Designing an antibody Fv against a Dehalococcoidia aminotransferase domain

The target is an aminotransferase class I/class II large domain-containing protein from a Dehalococcoidia bacterium.

Target sequence: MMEKFRIRRKIVHEGLNSIEGIDCRLPLGAFYAFPNISGTGLTSSEFAGKAFDEYGVALLSGTAFGKYGDNYIRISFANSEDNLSLAIDRLSKMIKDLH

Starting Fv, numbered sequentially along each chain: VH: QVQLVQSGAEVKKPGSSVKVSCKASGGAIREIQVSWVRQAPGQGLEWMGWILPIVGRINYAQKFQGRVIITADESSNTAYMELNSLKSEDTAVYYCAKLDNSDDPSDPGGTQAPLDIWGQGTMVTVSS VL: DIVLTQTPLSLPVSLGDQASISCRSSQSLVDINGVNYLHWYLQKPGQSPKLLIYKASNRYSGVPDRFSGSGSGTDFTLKISRVEAEDLGVYFCSQGVNKSHRTFGAGTKLELK

Structure prediction before any mutation:
Amino acid sequence: MMEKFRIRRKIVHEGLNSIEGIDCRLPLGAFYAFPNISGTGLTSSEFAGKAFDEYGVALLSGTAFGKYGDNYIRISFANSEDNLSLAIDRLSKMIKDLH
Amino acid sequence: QVQLVQSGAEVKKPGSSVKVSCKASGGAIREIQVSWVRQAPGQGLEWMGWILPIVGRINYAQKFQGRVIITADESSNTAYMELNSLKSEDTAVYYCAKLDNSDDPSDPGGTQAPLDIWGQGTMVTVSS
Amino acid sequence: DIVLTQTPLSLPVSLGDQASISCRSSQSLVDINGVNYLHWYLQKPGQSPKLLIYKASNRYSGVPDRFSGSGSGTDFTLKISRVEAEDLGVYFCSQGVNKSHRTFGAGTKLELK
């Protein structure tokens, strides 16, 4: 059980950090990562909306935690390894498509 | 401590392909981010690409896009680099290298980390 | 692409000398968190490159304290306070600020006069 969460955390942490414009600190909690997406040129609401509407990745805008969360999104890693890898791939495509 | 051991030297003809192996010990290849770097005789270092096996992501330097294939195999604990359509200019020592893992919460780590552990290198000679 | 320009390309020294090697980047190597993704490697004759300094100024494990790195943004320096025979070889700077692309400087050969 703990090994599955360690691997899922590693997938999300290293996967998000492999995407240009996204900087994710090592998650301290068991279920969520809070990457900084300010390097993408999108606001957190634009990022979350585009990810859901156009790329099928459900995540939460950091503004859901107040106005100071605008550079961040929340992504859950309480999901299968395959689904997490797919989400990372879709987000990578989204960022490449901004050019 | 992770160690990376590469396959032996190869002599190839132009137009052929080479596949260099990089076997990990002291760590699981799935959890090791690997870059490939080459060095032509008397020349500097040239980055070719990386693989992040934990998520199955791969990135190639533009110069090698379409000619290079980088893979990792969990069952053999080995990463591979295949270079196709070889030319004499591809004569070089090919290195695999591991990205340093960071435990620092303030550091994003990942693909920006330095290359801390290098394989011994594989000489590939392309001659007519 | 980010171009790294090392100077000098060849640095003849006597043992015990100070040595200073410059790496200048065509673009800033500072990320959003203020981290300089500039790394230094030493390649001794017949060997693989070895990491010396990471993130501009941090010595890698086992690297003697006679090696120091400094600089920020576009200008970086590697210093060796007292050159020893084991320090001879080629020094490369490398950038990692771009997640999808790495580049290396052309190298600086540290050699005996």

Every structure and binding outcome described here is computed rather than measured.

What does VH E31G/L52H/Q112L do? It is predicted to be very harmful. In the baseline, VH Glu31 in CDR-H1 forms a salt bridge with target Arg6 and packs against Ile7 and Lys10. VH Leu52 rests on target Glu14, and VH Gln112 grazes target Asp23. The mutant cannot be placed reliably on the target. Losing the glutamate's charge and packing is a plausible cause, but the three mutations cannot be separated.

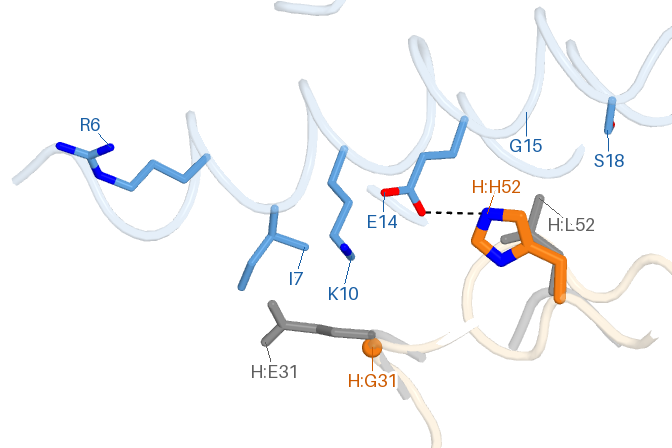
VH E31G/L52H near target Arg6, Ile7, Lys10 and Glu14, with old side chains gray, new ones orange and target residues blue. Throughout, dashed lines are the polar contacts of just the one model drawn; the text goes by what most predictions agree on, which may be fewer bonds.

How does VH W50S/S106Y with VL I32R fare? The combination is predicted to be harmful. VH Ser50 loses the tryptophan's packing on target Ser18, and VH Tyr106, like the serine, only brushes target Arg25. VL Arg32 keeps the packing on target Asp23, adding contact with Gly39 and a hydrogen bond to the Gly21 backbone. Elsewhere, VH Pro108 loses its backbone hydrogen bond to target Asn17. The losses may outweigh the gains.

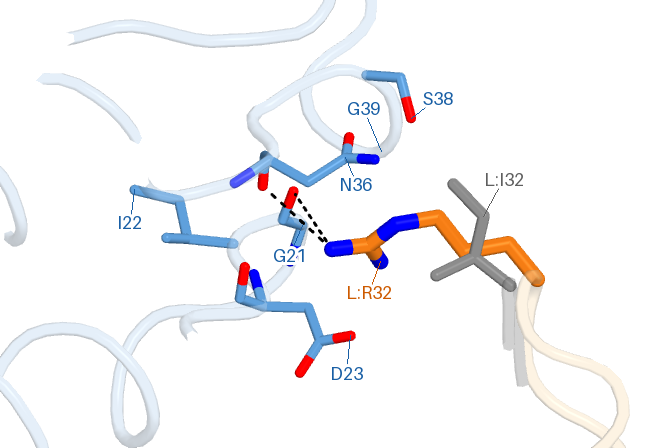
VL I32R near target Gly21, Asp23 and Gly39.

What about VH D107E in CDR-H3? This mutation is predicted to be helpful and enters the baseline. The aspartate has no stable target contact, while the glutamate just reaches target His13. An extra methylene carries the same charge farther, though so faint a contact hardly explains the gain.

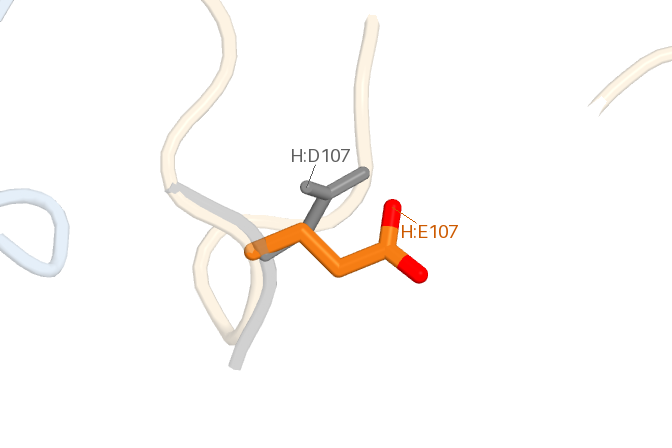
VH D107E, with no target residue close enough to draw.

What follows from VH I54L with VL S100N/H101F? The prediction is helpful, and all three are carried forward. VH Leu54 in CDR-H2 keeps the packing on target Lys10 and Ile11 but leaves Ile7. VL Asn100 grazes target Ser18 as well as Glu20, and VL 101 still makes no lasting contact.

Around them, VH Glu31 trades packing on target Lys10 for a salt bridge and a backbone hydrogen bond, and VH Gln33 replaces VH Leu52 against target Glu14. Better charge pairing along this helix may account for the gain, but no single mutation can take the credit.

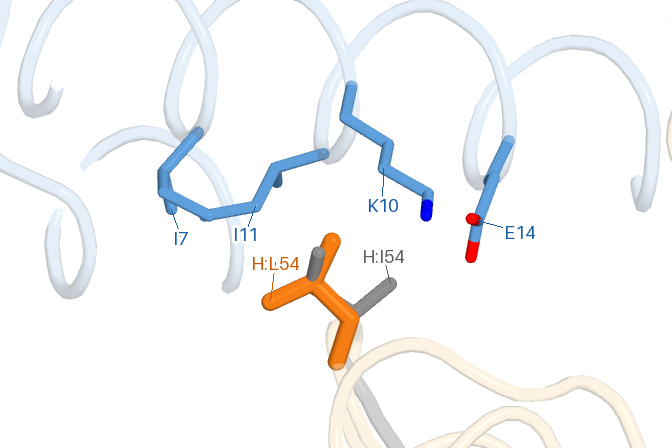
VH I54L beside target Ile7, Lys10, Ile11 and Glu14.

Does VL N98S in CDR-L3 matter? It is predicted to be harmless, with no real gain, so the baseline stays. Both small polar side chains merely skim target Glu20, which suggests little depends on the choice.

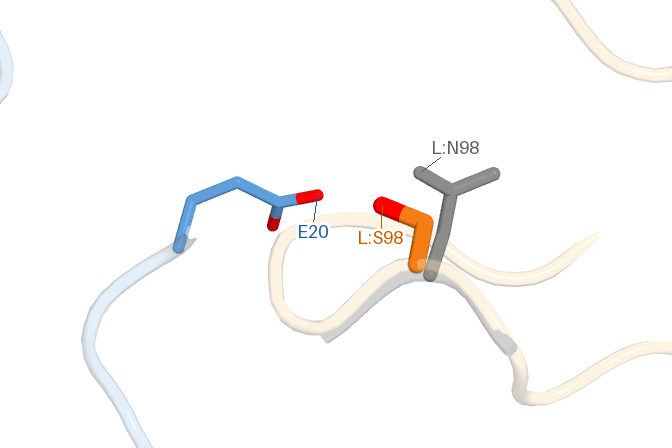
VL N98S near target Glu20.

How does the interface take VH N101L in CDR-H3? The predicted effect is harmful. The asparagine lightly touches target Lys10 and Glu14, whereas leucine packs against Glu14. Pressing a hydrocarbon onto a carboxylate may shield it from water without supplying a hydrogen bond partner.

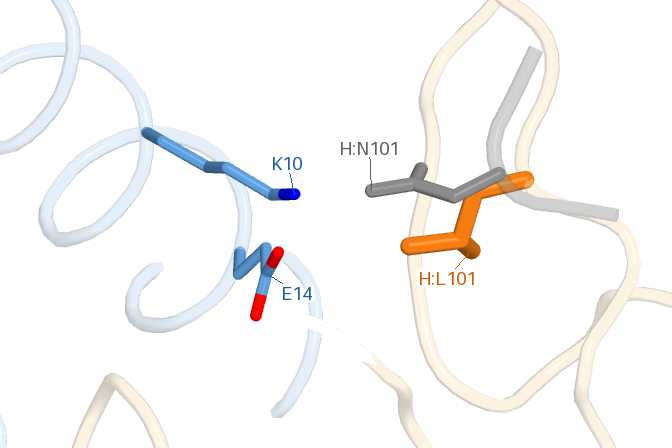
VH N101L beside target Lys10 and Glu14.

What comes of VH Q112R in CDR-H3? It is predicted to be harmless but no improvement, and is not kept. The glutamine's glancing contact with target Asp23 becomes a salt bridge. That aspartate already pairs with VL Lys99, so a second positive partner may add little.

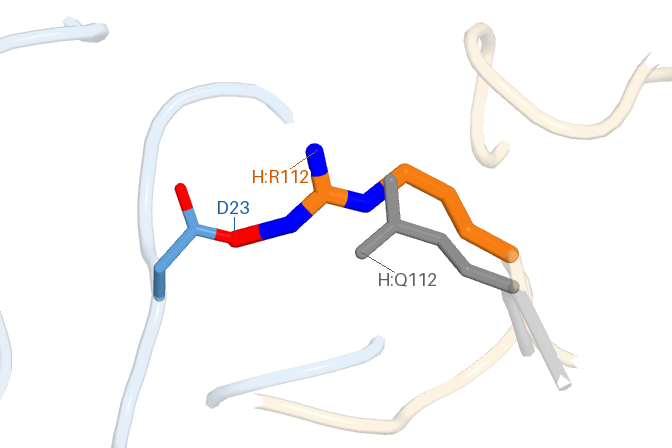
VH Q112R near target Asp23.

And VL R102Y in CDR-L3? This step is predicted to be harmful. Neither residue holds a contact with the target, so the contacts offer no explanation. Arginine might support the antibody's own loops or contribute a useful charge.

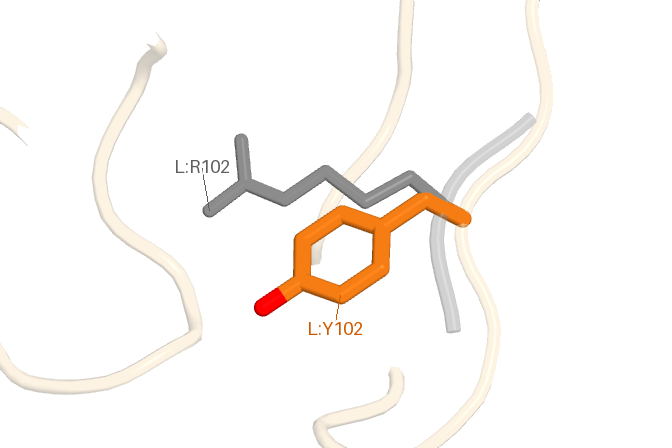
VL R102Y, with no target residue within drawing range.

What happens with VH A113R in CDR-H3? The prediction is harmless, leaving the baseline as it is. Neither side chain engages the target. VH Gln33 loses its hydrogen bond and packing with target Glu14, while VH Leu52 and Val55 settle against that residue and Val55 also meets target Ile88. These contacts appear to be exchangeable.

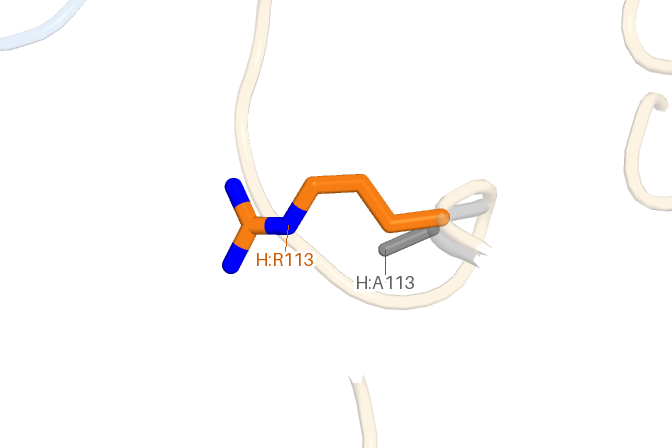
VH A113R, with no target residue near enough to show.

Does VH S106N in CDR-H3 make a difference? It is predicted to be harmless, without benefit, and serine stays. A backbone hydrogen bond to target Arg25 fades to a light touch, suggesting that this bond contributes little.

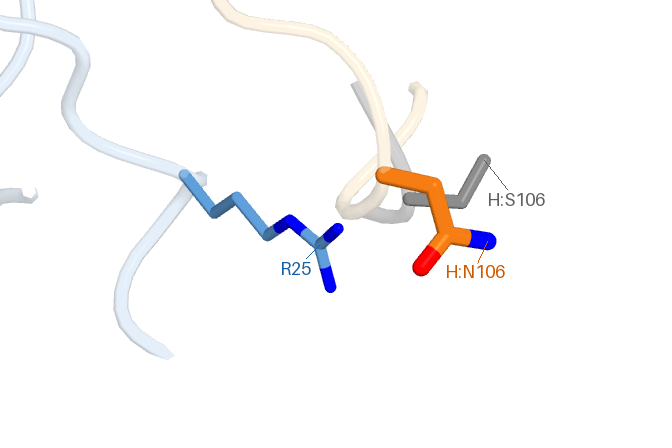
VH S106N near target Arg25.

What if VH N101L is combined with VL N98S/R102Y? The set is predicted to be very harmful. VH Leu101 again packs on target Glu14, VL Ser98 skims target Glu20, and VL Tyr102 remains out of contact. VH Gln33 gives way to VH Leu52 at target Glu14, while VH Gly109 gains a backbone hydrogen bond to target His13 and VH Thr111 packs on target Ser18. N101L and R102Y are each unfavorable alone, so their costs probably accumulate.

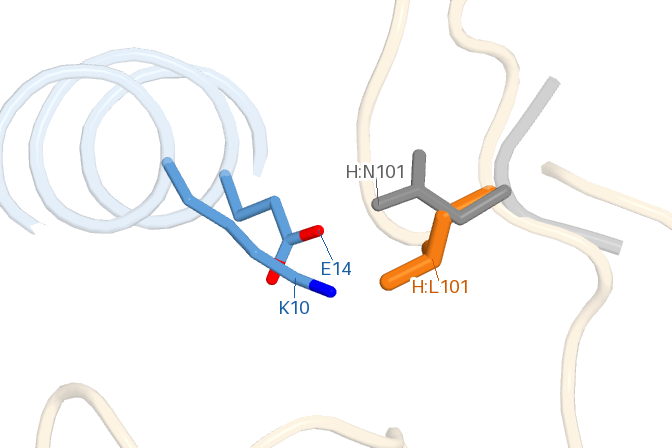
VH N101L from this combination, beside target Lys10 and Glu14.

How about VH A28S/N101L with VL N100S? Here too the predicted result is very harmful. VH 28 stays clear of the target, VH Leu101 presses on target Glu14, and the restored VL Ser100 brushes target Glu20 but no longer Ser18. CDR-H3 gains contacts with target Glu14, Asn17 and Leu26, yet VH Glu31 loses its packing on target Ile7 and its backbone hydrogen bond to Lys10. Leu101 probably contributes, but the other mutations' shares are unknown.

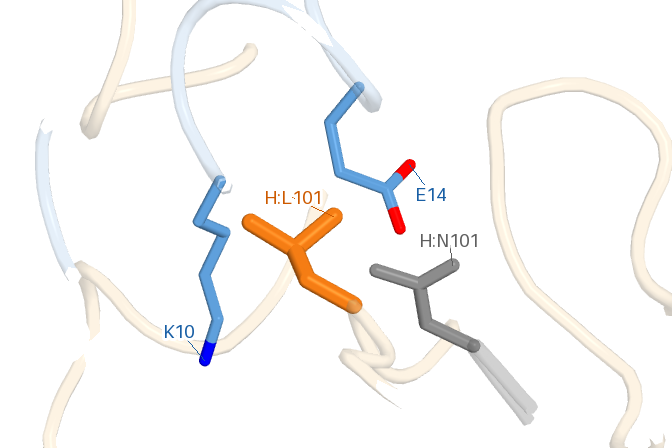
VH N101L from this step, near target Lys10 and Glu14.

What is the effect of VL K99R in CDR-L3? It is predicted to be very harmful. The lysine hydrogen-bonds to the backbone of target Asn17, Ile19 and Ile22 and forms a salt bridge with Asp23. It also packs on Asn17 and Glu20, with a backbone hydrogen bond to the latter. Arginine keeps all these contacts, so they do not explain the drop. Where the target helix ends in a loop, the backbone oxygens may fit lysine's compact ammonium group better than a broad, flat guanidinium.

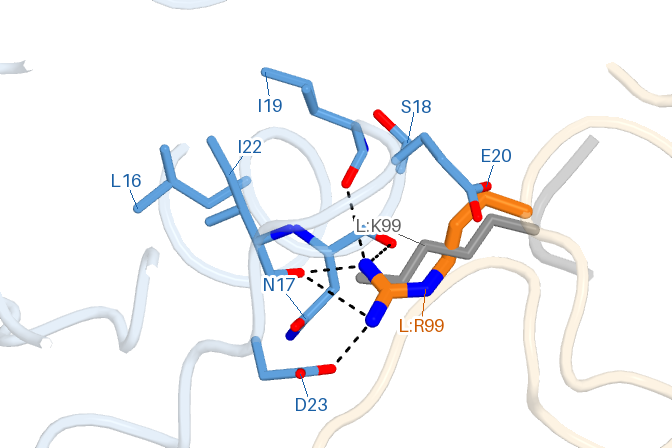
VL K99R among target Asn17, Ile19, Glu20, Ile22 and Asp23.

What does reversing a CDR-H3 charge with VH D103K do? It is predicted to be harmless, and the baseline is unchanged. A marginal contact with target Leu26 disappears, and VH Val55 picks up packing on target Glu14. With no close charged partner on the target, either sign seems acceptable.

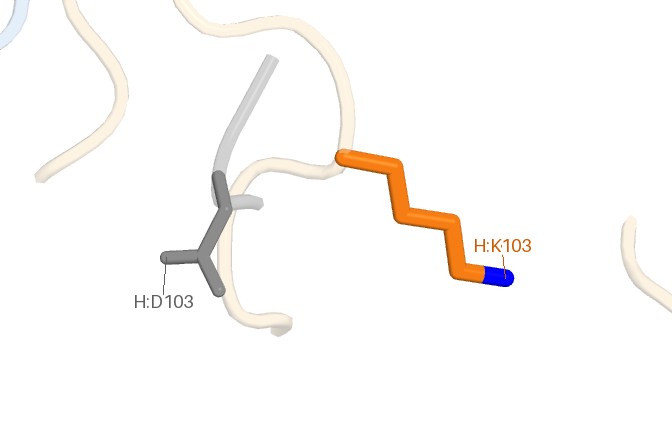
VH D103K, with the old binder laid onto the new pose and no target residue close enough to draw.

How does neighboring VH S102Q fare? The prediction is harmless, with no advantage to carry forward. Neither polar side chain makes a steady target contact, and added packing between VH Val55 and target Glu14 again brings no evident benefit.

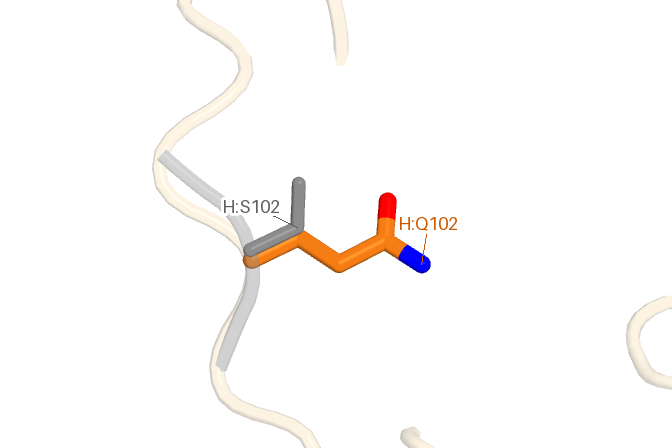
VH S102Q, with no target residue in drawing range.

What about VH G110P in CDR-H3? This mutation is predicted to be harmful. Glycine grazes target Asn17, while proline packs on target Glu14. VH Leu52 replaces VH Gln33 at that glutamate, and VH Thr111 gains contacts with target Asn17 and Ser18. Losing the Gln33 contacts is tolerated with A113R, so likelier causes are proline's rigid backbone or its nonpolar ring against the carboxylate.

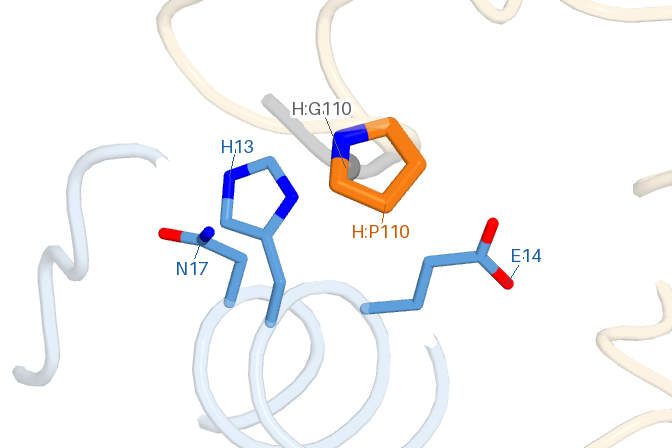
VH G110P near target His13, Glu14 and Asn17.

The best design overall carries VH I54L/D107E and VL S100N/H101F. It is predicted to bind better than the starting Fv, with moderate confidence in the modelled interface.

Final Fv: VH: QVQLVQSGAEVKKPGSSVKVSCKASGGAIREIQVSWVRQAPGQGLEWMGWILPLVGRINYAQKFQGRVIITADESSNTAYMELNSLKSEDTAVYYCAKLDNSDDPSEPGGTQAPLDIWGQGTMVTVSS VL: DIVLTQTPLSLPVSLGDQASISCRSSQSLVDINGVNYLHWYLQKPGQSPKLLIYKASNRYSGVPDRFSGSGSGTDFTLKISRVEAEDLGVYFCSQGVNKNFRTFGAGTKLELK

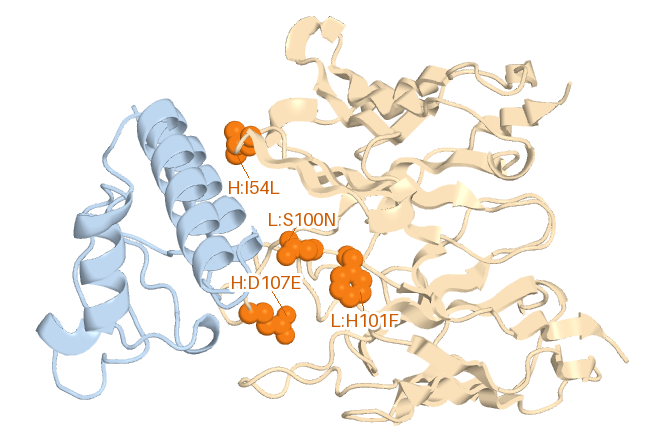
The final complex, with the target pale blue, the binder pale orange and side chains that differ from the start as orange spheres.

For this target, the predictions favor lysine specifically at VL 99, meeting the target backbone at Asn17, Ile19 and Ile22 and the charge of Asp23. Along the helix, they favor an acidic VH 31 facing target Arg6 and Lys10, and aliphatic residues at VH 54 and 55 covering target Ile11. VH Arg30 pairs with target Glu81 and VH Arg57 hydrogen-bonds to target Ser18 and Ser92, though neither is tested by mutation.

The predictions also favor glutamate over aspartate at VH 107, polar asparagine at VH 101, flexible glycine at VH 110 and arginine at VL 102. They argue against pushing nonpolar CDR-H3 side chains onto target Glu14, and against assuming that an extra salt bridge will help or that a swap preserving charge is safe.